# A minibinder against a TetR family transcriptional regulator

The target was a TetR family transcriptional regulator from Thermodesulfobacteriota.

Target sequence: MKRDARQAILDAGAELVHRQGFNNTGIKEILDAAGVPKGSFYFYFPSKEAFGLALIEHYRAASAAASGRLLADASVPPLDRLRNFFAGVRGRFADWGCERGCPFGNLAQELADLSPEMRKSLQGSLDAMSERIAGLLREAAERGDLPAGLDPDDTAAFVMDAWEGAILRMKTQKNVEPLLRFERLVCGSLLGMPVPGNGAAGQQKSDRAEPAG

Starting binder sequence: MKEEFTRDWQEVDAIYRELGLPDPSRDHPAKIGGSVPVTEEDLELAESTLEFAREQKAKADAKRR

Backbone model:
């Protein structure tokens, strides 16, 4: 029962914080949403900061579960895996009405100046995401797929930074256009990928999908 | 009310120590003696936390093997 209640608090808190922010989410509000006994919060989390550290890990595990298979699928070239990853996340944000965004970026903007402990944990999470991108870019370089002159580590860091910036604009514009722009410029221009075709073979009705071409 | 808030957290701390749990007062040291006013929600949280702590202590005391 104690273990189940702890997870219920974490699940409810993760949903609330993703929508409305860490500082704007109260302990009573989390307990009510979790459906656990009033006053049980500190029994499971010695502080709101400790809860916040657990949230960061919760989001990290959820992100890994959502994208792990796709990013590790060796039957797909590494740059295509990366493009598919961004497109998948864009779809999820669209399903949420472009209101939530990246929980790591949200927490970083809210807490990096207020909590050294959460800043350190968020830095680790963002660095891990950047390193995962860098790994795909190194794999692409080994295949000859990465444009000449791009350093994988530096490029991955920039790509991650630009993605977070695009999410910020998505949240203020309430549409996915900033993410689509990111994908066009990063995948198409920076990484030199072919425009993803609906390819005449893949989607065609011969008289409509790909005329003459 | 401030006095009650402080007393509630003192008892919570004592119970948590007896149960081997971390001290929860770290969230509230500034509120107990600091510049931030104790709100109605703060009072309710302290009271409910104490009530839950007393229940856990009672269960631990009653437990038999």
């Amino acid at each position: 029962m104690k273990r189940d209640a702890r997870q219920a608090i974490l699940d409810a808190g993760a949903e609330l914080v993703h929508r409305q922010g860490f500082n704007n989410t109260g302990i009573k509000e989390i307990l009510d949403a979790a459906g656990v006994p009033k006053g049980s919060f500190y029994f499971y989390f010695p502080s709101k900061e400790a809860f916040g550290l657990a949230l960061i890990e919760h989001y990290r595990a959820a992100s890994a579960a959502a994208s792990g298979r796709l990013l590790a699928d060796a039957s797909v070239p590494p740059l295509d895996r990366l493009r598919n990853f961004f497109a998948g996340v864009r779809g999820r944000f669209a399903d949420w009405g472009c209101e939530r965004g990246c929980p790591f970026g949200n927490l970083a903007q809210e807490l990096a100046d207020l909590s050294p402990e959460m800043r350190k944990s968020l830095q680790g999470s963002l660095d891990a995401m950047s390193e995962r991108i860098a790994g795909l870019l190194r794999e692409a370089a080994e295949r000859g797929d990465l444009p000449a002159g791009l350093d994988p580590d530096d490029t991955a860091a920039f790509v991650m930074d630009a993605w977070e910036g695009a999410i910020l604009r998505m949240k203020t514009q309430k549409n996915v256009e900033p993410l689509l722009r990111f994908e066009r410029l990063v995948c198409g221009s920076l990484l030199g990928m072919p425009v993803p075709g609906n390819g005449a073979a893949g989607q065609q009705k011969s008289d409509r999908a790909e005329p003459a071409g | 009310m401030k006095e009650e808030f402080t007393r509630d957290w003192q008892e919570v701390d004592a119970i948590y120590r007896e149960l081997g749990l971390p001290d929860p007062s770290r969230d509230h040291p500034a509120k107990i003696g600091g510049s931030v006013p104790v709100t109605e929600e703060d009072l309710e949280l302290a009271e409910s936390t104490l009530e839950f702590a007393r229940e856990q202590k009672a269960k631990a005391d009653a437990k038999r093997r």

All structures and effects on binding were computed, and none was tested by experiment.

## The first helix and its adjoining loop

Carrying A14E, the binder was predicted to bind about as well as the starting design. Neither alanine nor glutamate at this position in its first helix made lasting contact with the target, which probably explained why the added charge mattered little. The starting design was kept.

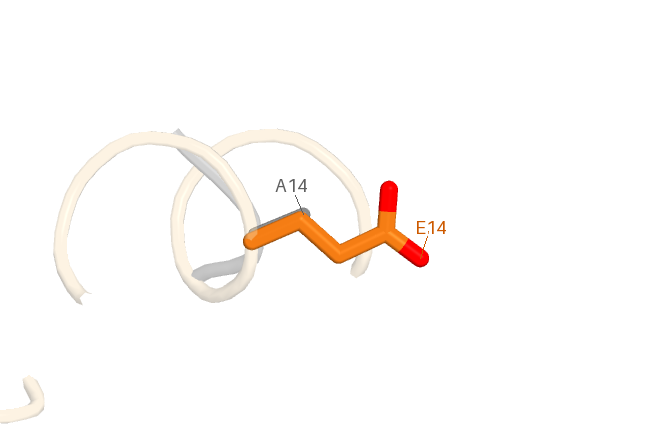
A14E, with the old side chain gray and the new one orange; target residues, blue in other close-ups, are too distant to be drawn. Here and below, any dashes link polar atoms that lie close in one sampled model; a bond that most other predictions lack is treated as absent in the text.

Introduced into the binder's loop, P22S improved the predicted affinity. Binder Pro22 had rested against target Pro46, whereas serine only grazed it. Serine allows the backbone more freedom, but the reduced contact did not itself explain the gain. This variant became the best design so far.

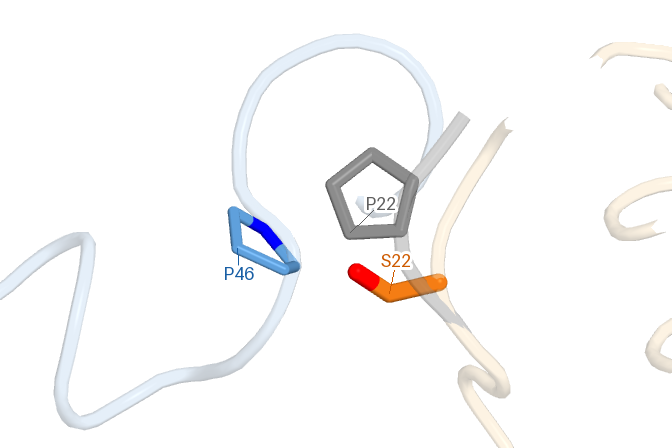
P22S beside target Pro46.

## The helices facing target Lys28, Lys38 and Tyr42

The binder was next modified through S48E, and its computed affinity fell sharply. In the third helix, both the old serine and the new glutamate lay against target Lys38, but the opposite charges formed no salt bridge. The binder shifted, its Tyr16 lost a hydrogen bond to the backbone of target Phe43, and its Asp27 lost both hydrogen bonding and packing with target Tyr42. Glutamate may have been too long for the space.

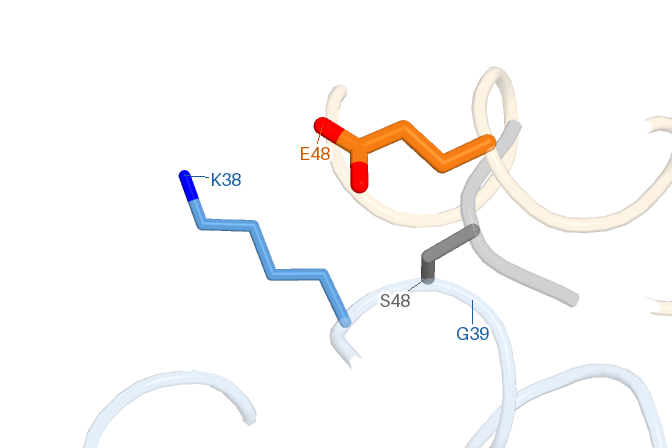
S48E near target Lys38 and Gly39, with the old binder overlaid on the new pose.

For variant P24N, predicted affinity decreased relative to the best design so far. Pro24, in the binder's second helix, had set its nonpolar ring against target Tyr42, while the polar asparagine found no steady partner. The pose moved, bringing binder Thr49 onto Tyr42 but breaking the same Tyr16 and Asp27 contacts as S48E had. The rigid proline probably helped seat this helix.

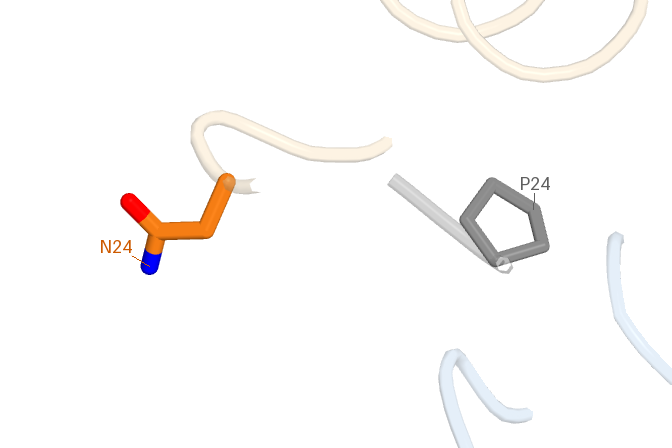
P24N, with the old binder overlaid on the new pose and no target residue near enough to show.

Adding E44I was expected to make binding much weaker. Glu44, in the binder's third helix, had only brushed target Lys28, and isoleucine made no stable contact. Elsewhere, binder Asp23 and Arg26 met target Pro46, and Arg26 hydrogen-bonded to the backbone of target Tyr42. In exchange, the binder lost the hydrogen bonds from Tyr16 to target Phe43 and from Asp27 to Tyr42, along with Pro24's packing on Tyr42. Glutamate may have offered a longer-range attraction to the lysine, although so light a contact hardly explained the size of the loss.

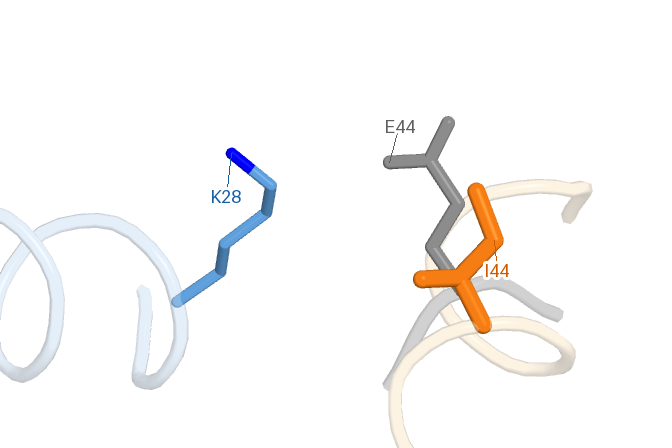
E44I near target Lys28.

Carrying S48T, the binder was impaired in predicted binding. Threonine still lay against target Lys38, yet the surrounding contacts were gained and lost just as with E44I. Since both a branched replacement and a longer, charged one did worse than serine, binder position 48 appeared to favor a small side chain. The best design so far still carried P22S alone.

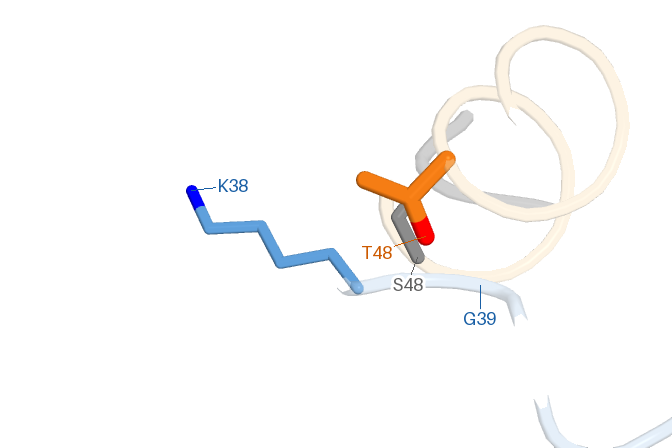
S48T beside target Lys38 and Gly39.

## Around target Phe43 and Pro46

Introduced together, S22P+G33S gave an improved computed affinity, and this variant became the best design so far. The restored binder Pro22 again packed against target Pro46, while position 33, in the binder's second helix, had no lasting target contact as glycine or serine. The reversion left G33S as the only difference from the start, so the advantage over that design belonged to Ser33. Replacing a flexible glycine may have steadied the helix.

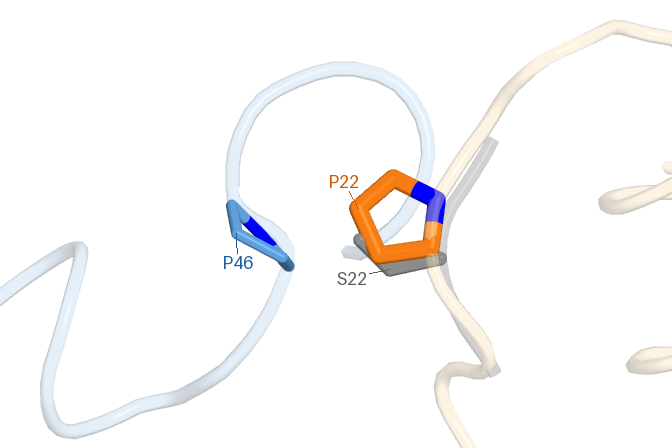
The S22P reversion beside target Pro46.

When the binder's loop was modified through L21I+P22M, its modeled affinity fell steeply. Ile21 still touched target Phe43, and Met22 still touched target Pro46. However, binder Tyr16 lost its hydrogen bond to Phe43, and target Tyr42 lost both the packing of binder Pro24 and the hydrogen bond from binder Asp27. Keeping the loop hydrophobic was apparently not enough, though neither mutation could be blamed individually.

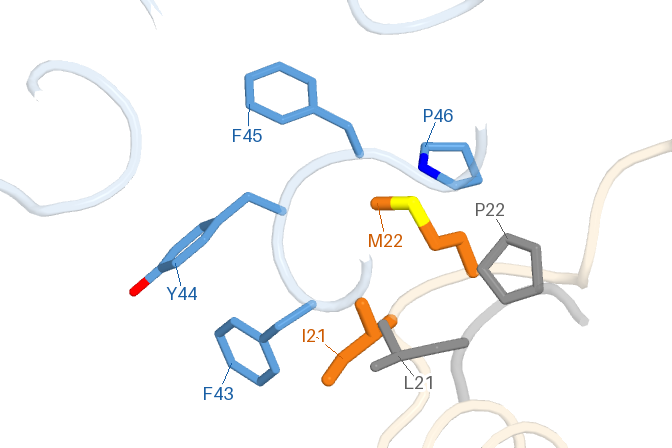
L21I+P22M with target Phe43, Tyr44, Phe45 and Pro46.

Variant F52L had a greatly decreased predicted affinity relative to the best design so far. Phe52, in the binder's third helix, had covered target Pro37, Gly39, Ser40 and Phe43. With leucine, the binder could not be placed reliably on the target. A broad, flat ring probably fitted this loop and its aromatic neighbor in a way that a smaller, branched side chain could not.

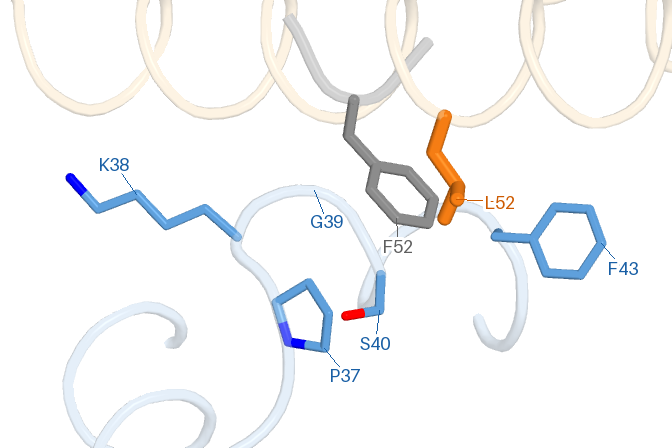
F52L with target Pro37, Lys38, Gly39, Ser40 and Phe43.

Adding E44Q+F52I was expected to weaken binding greatly. The pair removed the binder's charge near target Lys28 and its ring over the loop around target Gly39, and no dependable pose emerged. This agreed with a need for binder Phe52, but the change at position 44 could also have contributed.

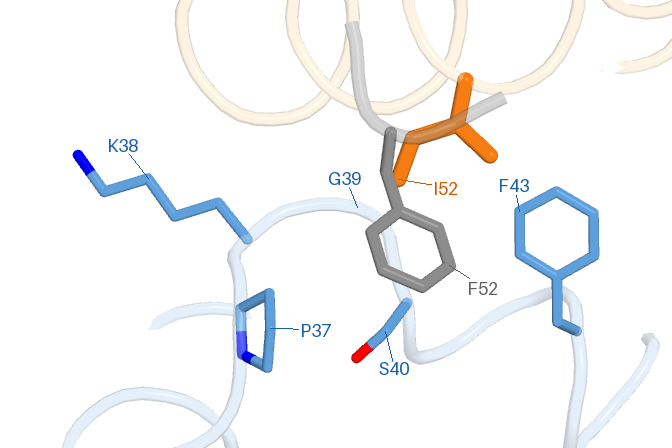
F52I with target Pro37, Lys38, Gly39, Ser40 and Phe43.

Carrying L21E, the binder was severely impaired in modeled binding. The loop glutamate kept leucine's contact with target Phe43 and added a salt bridge to target Lys2. Meanwhile, binder Tyr16 lost its hydrogen bond to Phe43, and target Tyr42 lost its packing with binder Asp27 and its hydrogen bond with binder His28. The salt bridge apparently could not repay the cost of putting a charge against an aromatic ring.

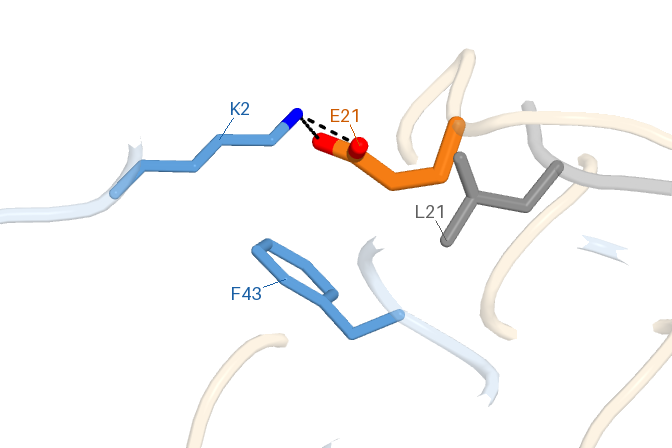
L21E with target Lys2 and Phe43.

## The surface around target Ile27, Tyr42 and Phe43

Introduced into the binder, P24N+L45I badly compromised the predicted affinity. Its Asn24 gave up proline's contact with target Tyr42 and only skimmed target Arg6. In the binder's third helix, Leu45 had touched target Ile27, whereas isoleucine also reached target Lys28, Leu31, Lys38 and Tyr42. The pose shifted, separating binder Pro22 from target Pro46 and binder Asp27 from Tyr42. Wider contact at one position did not make a better interface, although the role of L45I was uncertain because P24N had already been unfavorable alone.

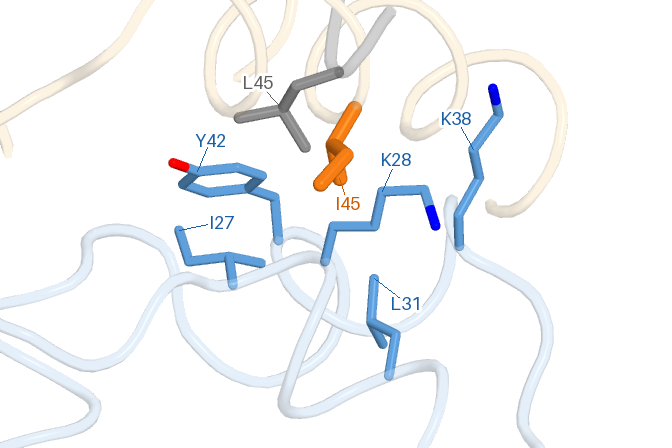
L45I among target Ile27, Lys28, Leu31, Lys38 and Tyr42.

The binder's third helix was then modified through Q56I, and computed affinity fell. Both glutamine and isoleucine leaned on target Phe43, so the contacts left the loss unexplained. A more hydrophobic side chain was not automatically a better partner for this ring.

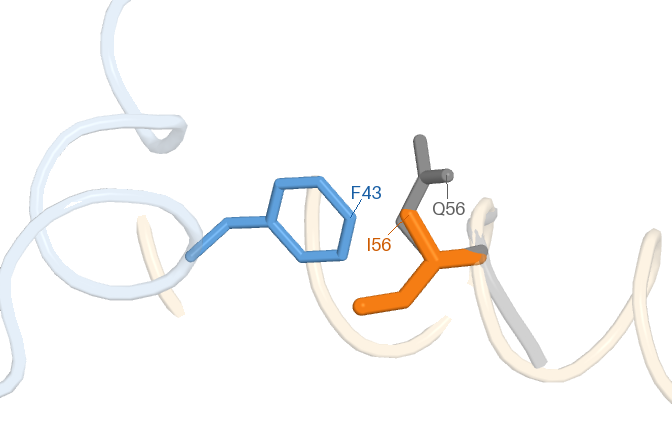
Q56I beside target Phe43.

For variant Y16A+T49L, predicted affinity dropped far below that of the best design so far, and no reliable pose was found. Tyr16, in the binder's first helix, had packed against target Tyr42 and Phe43 and hydrogen-bonded to the latter's backbone. Binder Thr49, in the third helix, had also touched Tyr42. Removing the tyrosine ring could have left a gap, and leucine could have caused crowding, but these effects were not separated.

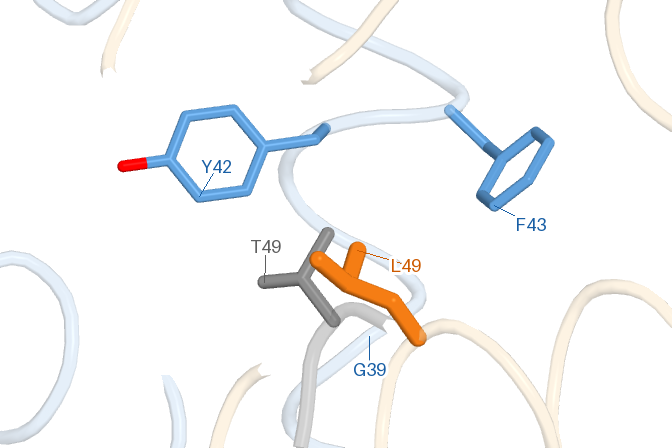
T49L near target Gly39, Tyr42 and Phe43.

## The second helix and target Ser47 and Lys48

Adding W9F+D27F was expected to make binding far weaker. In the binder's first helix, Phe9 preserved tryptophan's contact with target Tyr42. In the second, Asp27 had packed against target Tyr42, Ser47 and Lys48, with hydrogen bonds to Tyr42 and the Lys48 backbone. Phenylalanine, whose side chain cannot form those bonds, lay against target Pro46 and Ser47 instead. The lost polar contacts were a plausible cause, though W9F may have shared responsibility.

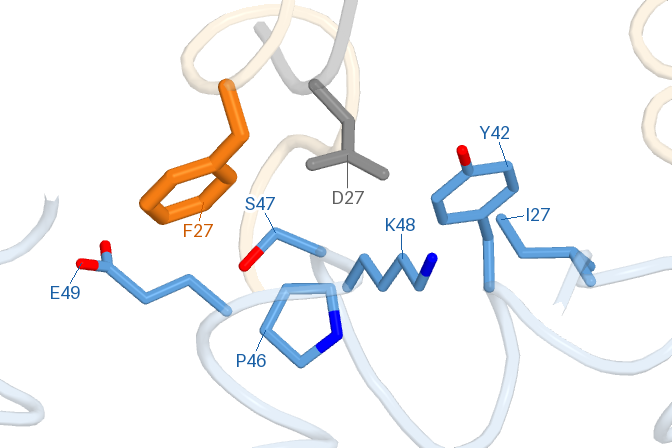
D27F with target Ile27, Tyr42, Pro46, Ser47, Lys48 and Glu49.

Carrying P29A, the binder was improved in predicted binding and became the best design so far, with Ser33 retained. Neither proline nor alanine at this position in the second helix held a steady contact with the target, so the benefit was presumably indirect. Alanine favors helices and supplies the backbone hydrogen bond donor that proline lacks, which may have supported the neighboring binder residues Asp27 and His28.

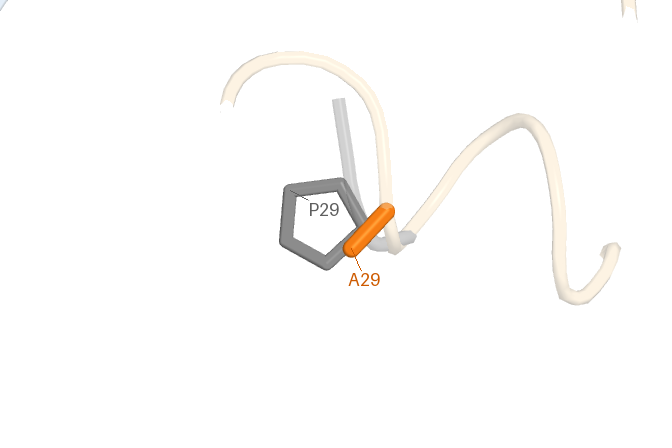
P29A, with no target residue near enough to show.

Introduced into that design, D27E+E44A compromised the predicted affinity and was not kept. Binder Glu27 reproduced aspartate's packing and hydrogen bonds across target Tyr42, Ser47 and Lys48, while binder Ala44 lost the faint contact with target Lys28. Strain from the longer side chain at position 27, the missing charge at position 44, or both could have been responsible.

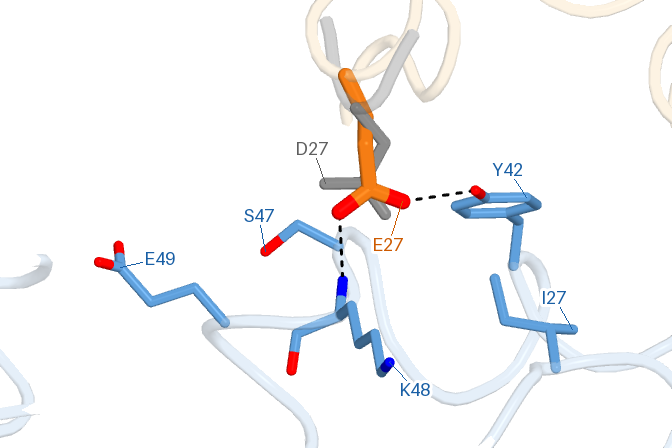
D27E with target Ile27, Tyr42, Ser47, Lys48 and Glu49.

## The interface as a whole

The best design overall carried P29A+G33S. Its interface was modeled with confidence, and it was predicted to bind far better than the starting design.

Final binder sequence: MKEEFTRDWQEVDAIYRELGLPDPSRDHAAKISGSVPVTEEDLELAESTLEFAREQKAKADAKRR

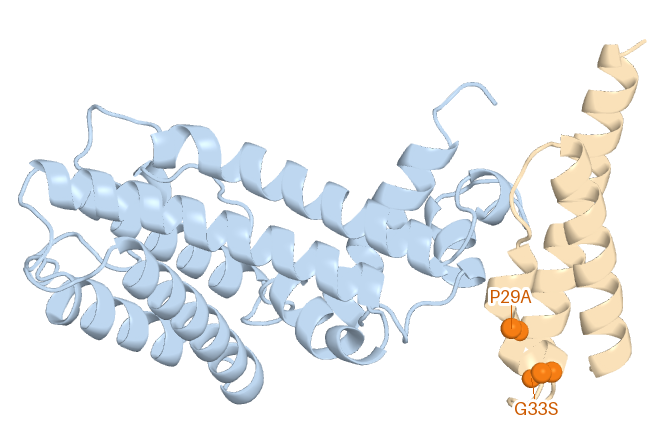
The final complex, with the target pale blue, the binder pale orange and the side chains changed by P29A+G33S shown as orange spheres.

The predictions favored a binder that enclosed target Tyr42 and Phe43. On the binder, this meant aromatic Trp9 and Tyr16, nonpolar Leu21 and Pro24, and the ring of Phe52 spanning Phe43 and the adjacent target loop. Hydrogen bonds came from binder Tyr16, His28 and the short, acidic Asp27, which also reached the backbone of target Lys48. Along the binder's third helix, the preferred design kept acidic Glu44, Leu45 against target Ile27, small Ser48 against target Lys38, and Gln56 against Phe43. Binder position 22 accommodated either proline or serine.

The predictions argued against trading the binder's Phe52 for an aliphatic residue, enlarging Ser48, putting an acid at position 21 or asparagine at 24, and placing isoleucine at 44 or 56. New contacts repeatedly failed to compensate when those of binder Tyr16 and Asp27 were disturbed. What the models favored was preserving that network while replacing proline and glycine with Ala29 and Ser33 in the binder's second helix, away from direct contact with the target.